Scientist: One glutamate stands out at this site, reaching from a target helix toward both a lysine and an arginine of a nanobody. The target is a bacterial phasin domain-containing protein: MPTHAELATSLLVDAAEFFRTLAEQNEPLREQMTENANVFEQMAELLLKNPTGDLDGAKLADLAGKLLKDSATFFNTLAEQNEPIRKMMMENASVYIKIADLLMKNPLGEINAS

The starting nanobody, numbered sequentially rather than by an antibody scheme, is: QVQLQESGGGLVQPGGSLRLSCAASGFPAEFYKMSWVRQAPGEGREWVSSITPFNLNTFYAKSVKGRFTIARDNVKNTLYLLMDSLKSDDTAVYYCAKREATSGGIYYSWGQGTQVTVSS

Backbone model:
């Protein structure tokens, strides 16, 4: 079964791909969305390599969890502004928050562990 | 080890329907981005559809949107492509792909493919 860190990595990479799509489609957002995608991909790589590691005195799990929660906030903002995607964005946000909480509590835990 | 096995291809008339299956083993498919990609004879690979982790989002190439549906059965650990209103241009080998994230980068694991032929 995948660890919480592996699940978080999967979501970080997926969010990075979403940000790159927004960058391609929205010139005023291009610089910021590209930088977001780069940061998420870098965090995914670091977290997967060393799930219990640190960066500058902070746990990677806490830093990655914050990125996931920031993404959830962004998805909820999109949901508020865009009725056709509202349900989808809210479901994305809910899952990102749940995985962030699991990651920050125990990055080596496994989904469905009894 | 990751294994992907496609099935369900065949010969079908224009306007017909098929359901492709991709049986996944060695990993719980629900938690990973998975895609369908097709390759017609003498052509490059063409992305068809993707489903994101946790079945949160689905995406389709313009050429298939409205006709194809990607789905994933997490109990059976199987990815599907439901193809309706098939056209001769849909003739191709259809591959199932899993996005791999590693410390060395992002790669895809591929199945062996299943042939779909749309012909009168």
């Amino acid at each position: 079964m995948p660890t919480h860190a592996e699940l978080a990595t999967s979501l970080l990479v997926d969010a990075a791909e979403f940000f790159r799509t927004l960058a391609e489609q929205n010139e005023p957002l291009r610089e910021q969305m590209t930088e977001n995608a780069n940061v998420f991909e870098q965090m995914a790589e670091l977290l997967l390599k060393n799930p219990t590691g640190d960066l500058d005195g902070a746990k990677l799990a806490d830093l990655a969890g914050k990125l996931l929660k920031d993404s959830a906030t962004f998805f909820n903002t999109l949901a508020e502004q865009n009725e056709p995607i509202r349900k989808m964005m809210m479901e994305n946000a809910s899952v990102y928050i749940k995985i962030a909480d699991l990651l920050m509590k125990n990055p080596l835990g496994e989904i469905n562990a009894s | 080890q990751v294994q992907l096995q496609e099935s369900g291809g065949g010969l079908v008339q224009p306007g017909g329907s098929l359901r492709l299956s991709c049986a996944a083993s060695g990993f719980p498919a629900e938690f990973y981005k998975m895609s369908w990609v097709r390759q017609a004879p003498g052509e490059g690979r063409e992305w068809v559809s993707s489903i994101t982790p946790f079945n949160l989002n689905t995406f389709y190439a313009k050429s298939v949107k409205g006709r194809f549906t990607i789905a994933r059965d997490n109990v059976k650990n199987t990815l599907y492509l439901l193809m309706d209103s098939l056209k001769s241009d849909d003739t191709a080998v259809y591959y199932c792909a899993k996005r791999e994230a590693t410390s060395g980068g992002i790669y895809y694991s591929w199945g062996q493919g299943t042939q779909v032929t749309v012909s009168s």

Colleague: All structures and outcomes here come from computation, with no experimental test behind them.

Scientist: The first step is F54L in the binder's CDR2. Phe54 rests against the target's Leu7, Leu11, Val95 and Ile99. What happens?

Colleague: Predicted affinity falls sharply, and no reliable bound arrangement emerges. Leucine is also hydrophobic, but may be too small to span this patch.

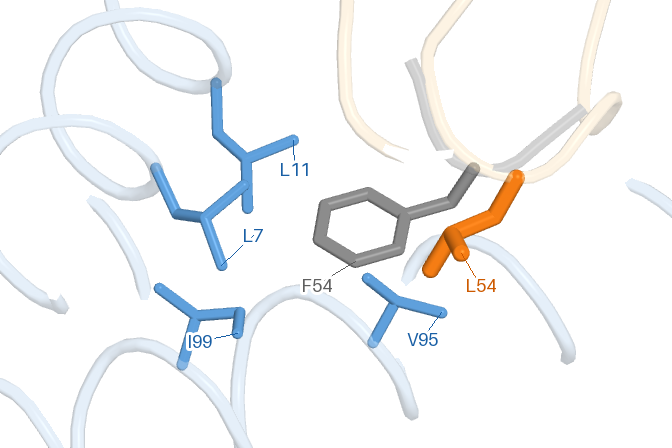
F54L beside target Leu7, Leu11, Val95 and Ile99, with the old side chain gray, the new one orange and target residues blue. Throughout, dashed lines are the polar contacts of just the one model drawn; a bond that most other predictions lack is treated as absent in the text.

Scientist: Back on the starting design, what about N55D? This CDR2 asparagine has no lasting contact with the target.

Colleague: Predicted affinity rises greatly, making this the current lead. Asp55 makes no lasting contact either. Binder Tyr32 replaces Pro28 against target Pro2, while binder Phe31 loses its backbone hydrogen bond with target Ser10, and binder Pro53 eases off target Asp14. These shifts don't explain the gain.

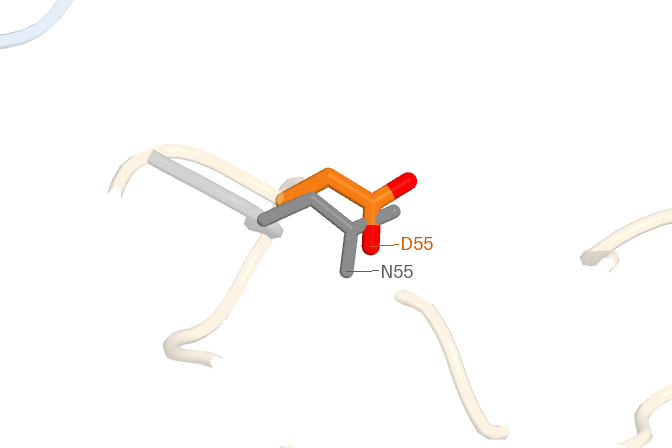
N55D, with no target residue near enough to draw.

Scientist: With Asp55 in place, how does F54L fare? Phe54 now touches target Leu7, Val95 and Ile99.

Colleague: It is computed to be unfavorable. Leu54 keeps only Leu7, which suggests it lacks the ring's reach.

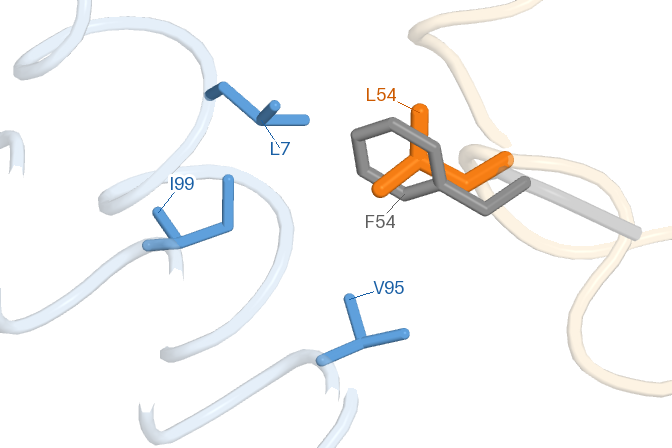
F54L with target Leu7, Val95 and Ile99.

Scientist: In CDR1, Phe31 lies against target loop residues Met1, Pro2 and Ile111. What does F31V do?

Colleague: Predicted affinity falls. Val31 retains just Pro2, probably because a short, branched side chain cannot bridge the two ends of the target chain.

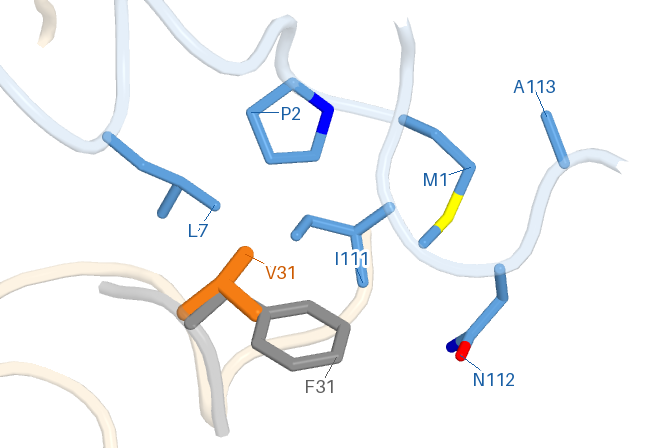
F31V with target Met1, Pro2, Leu7 and Ile111.

Scientist: And P28M, where the CDR1 proline touches target Met1?

Colleague: That mutation is computed to be unfavorable. Met28 still meets Met1, but binder Phe31 loses that contact as others rearrange. Proline's rigidity may help position the loop.

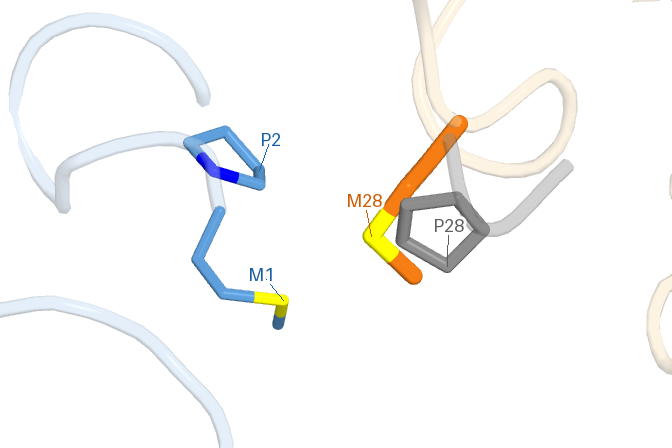
P28M beside target Met1 and Pro2.

Scientist: Arg99 in CDR3 forms salt bridges with target Asp14 and Glu17, and hydrogen-bonds to the backbone of Ser10. What comes of R99K?

Colleague: Predicted affinity falls steeply, and the binder cannot be placed with confidence. Lysine keeps the charge, so arginine's broad guanidinium group likely matters for engaging both acids.

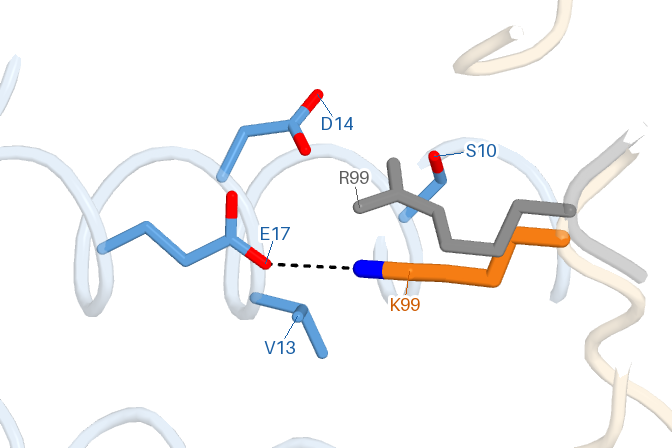
R99K with target Ser10, Val13, Asp14 and Glu17.

Scientist: The next step is S103T. This CDR3 serine only grazes target Leu48.

Colleague: It is computed to be unfavorable. Thr103 settles against target Lys49, and CDR1 contacts shift, but neither clearly accounts for the loss.

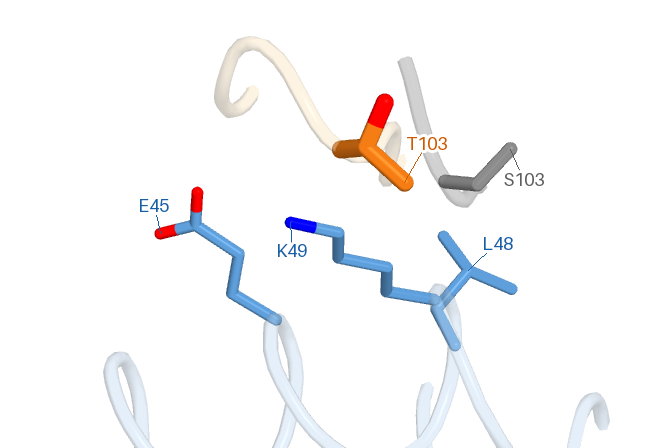
S103T near target Glu45, Leu48 and Lys49, with the old binder laid onto the new pose.

Scientist: What about F54G, at the ring that covers target Leu7, Val95 and Ile99?

Colleague: Predicted affinity falls a long way, with no dependable binding geometry. Glycine presumably leaves the hydrophobic patch bare and loosens the loop.

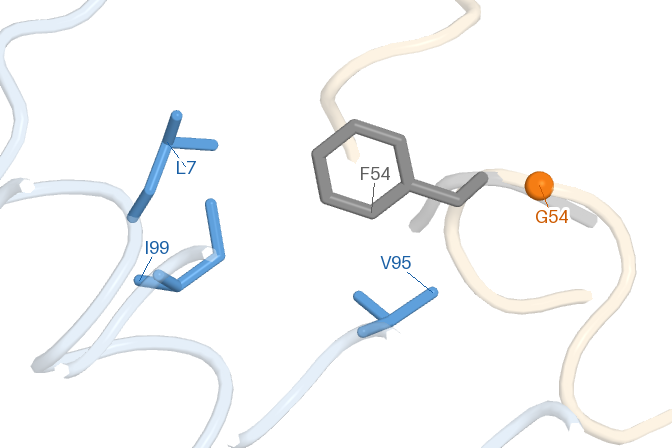
F54G laid onto the earlier design's pose, with target Leu7, Val95 and Ile99.

Scientist: Ala101 in CDR3 brushes target Glu6, Thr9, Ser10 and Leu48. How does A101I fare?

Colleague: Predicted affinity rises, so the current lead now carries N55D and A101I. Ile101 sits against target Ser10 and Val13, although binder Arg99 loses its hydrogen bond to the Ser10 backbone. The larger nonpolar side chain probably fills space that alanine leaves open along the helix.

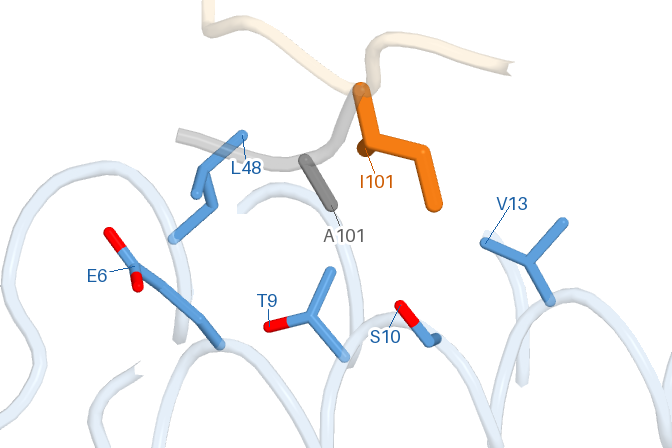
A101I with target Glu6, Thr9, Ser10, Val13 and Leu48.

Scientist: And Y32F? The CDR1 tyrosine makes only glancing contact with target Pro2.

Colleague: Predicted affinity is essentially unchanged, and the current lead keeps tyrosine. Phe32 leans on Pro2, so the hydroxyl seems to matter little.

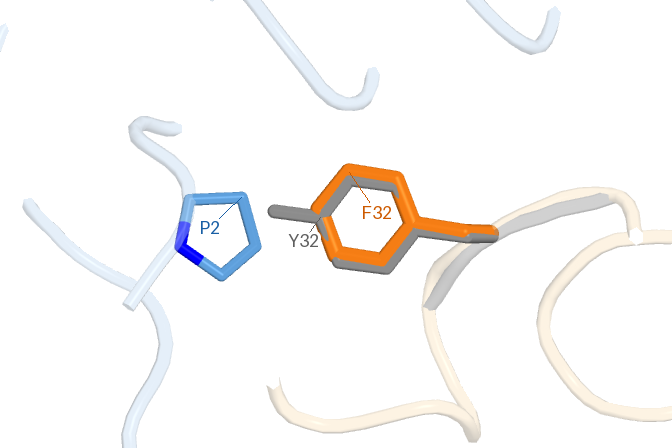
Y32F beside target Pro2.

Scientist: Leu56 in CDR2 nestles against target Glu91, Asn92 and Val95. What does L56F do?

Colleague: It is computed to be strongly unfavorable, and no trustworthy complex results. The rigid ring may fit poorly against this stretch of helix.

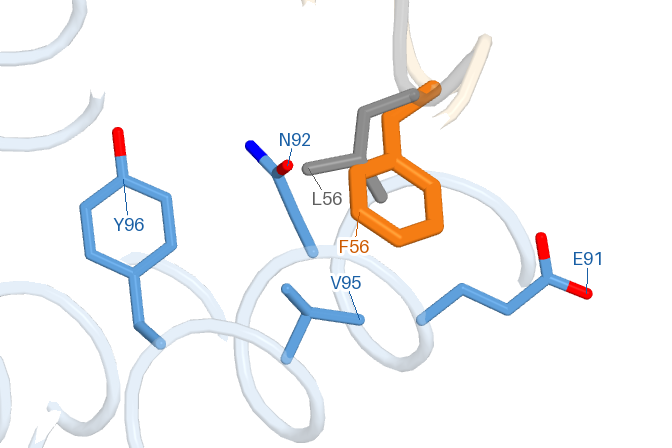
L56F with target Glu91, Asn92, Val95 and Tyr96.

Scientist: Then K33W, where the CDR1 lysine forms a salt bridge with target Glu17?

Colleague: Predicted affinity falls sharply, leaving the binder's placement uncertain. Tryptophan removes the charge pairing and adds bulk, and either could be responsible.

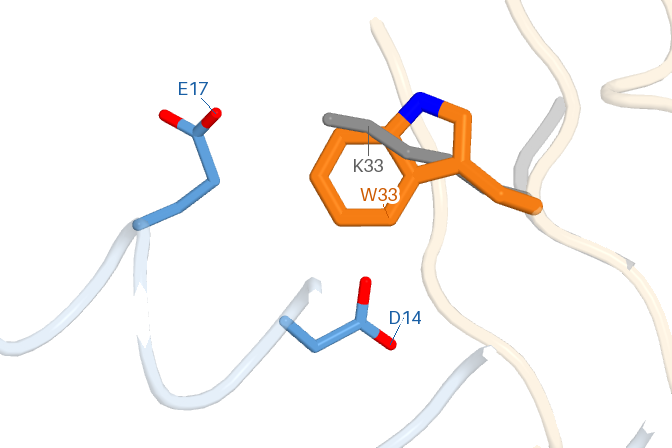
K33W with target Asp14 and Glu17.

Scientist: What about L56N, again at the leucine touching target Glu91, Asn92 and Val95?

Colleague: This mutation is computed to be highly unfavorable. Asn56 holds no persistent contact. Taken with L56F, that suggests the position needs both nonpolar character and a shape like leucine's.

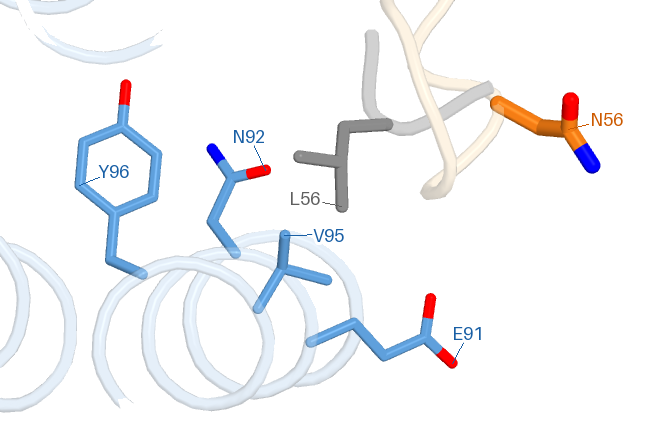
L56N with target Glu91, Asn92, Val95 and Tyr96.

Scientist: In the current lead, Arg99 still pairs with target Asp14 and Glu17. What follows from R99N?

Colleague: A large fall in predicted affinity, with no credible bound structure. Asparagine is short and neutral, so like lysine it probably cannot reproduce arginine's hold on both acids.

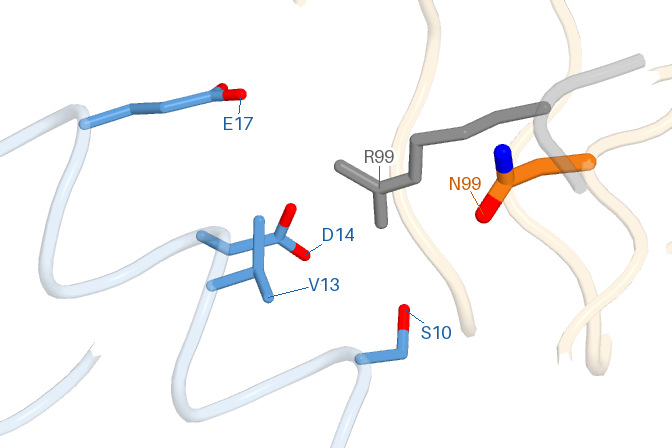
R99N with target Ser10, Val13, Asp14 and Glu17.

Scientist: Thr52 in CDR2 just skims target Asp14. How does T52Y turn out?

Colleague: Predicted affinity falls. Tyr52 presses against Asp14 and hydrogen-bonds to target Glu17, so the added contacts don't explain it. Perhaps the ring crowds acids that already have partners.

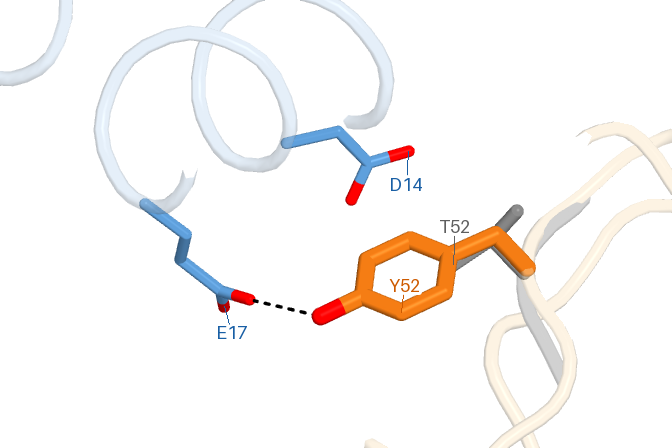
T52Y with target Asp14 and Glu17.

Scientist: And P53H? That CDR2 proline lightly touches target Ser10 and Asp14.

Colleague: It is computed to be very unfavorable. His53 contacts target Ser10 and Leu11 and hydrogen-bonds to Asp14, but losing proline may cost the loop its shape beside binder Phe54.

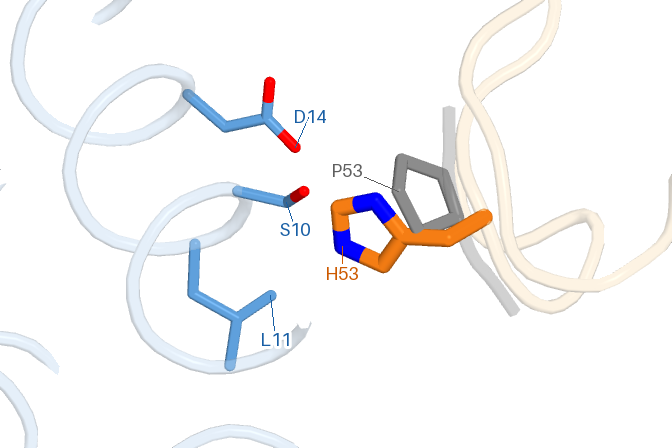
P53H with target Ser10, Leu11 and Asp14.

Scientist: Which design comes out best overall?

Colleague: The one carrying N55D and A101I. Its predicted affinity is far above that of the start, and its modelled interface is moderately confident. Its sequence is: QVQLQESGGGLVQPGGSLRLSCAASGFPAEFYKMSWVRQAPGEGREWVSSITPFDLNTFYAKSVKGRFTIARDNVKNTLYLLMDSLKSDDTAVYYCAKREITSGGIYYSWGQGTQVTVSS

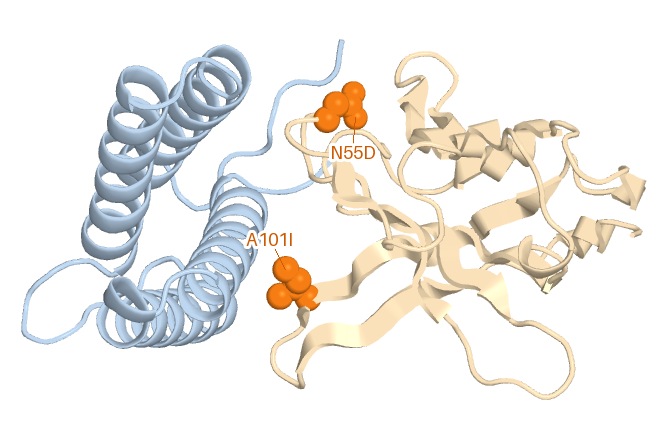
The whole final complex, target pale blue and binder pale orange, with the N55D and A101I side chains as orange spheres.

Scientist: So what does this target want from a binder?

Colleague: The predictions favor positive charge facing the target's acids: arginine at binder position 99 for Asp14 and Glu17, and lysine at 33 for Glu17. They also favor well-fitted nonpolar side chains, with binder Phe54 over target Leu7, Val95 and Ile99, binder Leu56 by target Val95, binder Phe31 across the target's terminal loops, and binder Ile101 on target Ser10 and Val13. Aspartate is preferred at binder position 55, for reasons the contacts leave open.

They argue against shrinking those phenylalanines, replacing the prolines at 28 and 53, swapping Arg99 even for lysine, or making position 56 aromatic or polar. Extra contact alone is no guide, since tyrosine at 52, histidine at 53 and threonine at 103 all touch the target more and still lower predicted affinity.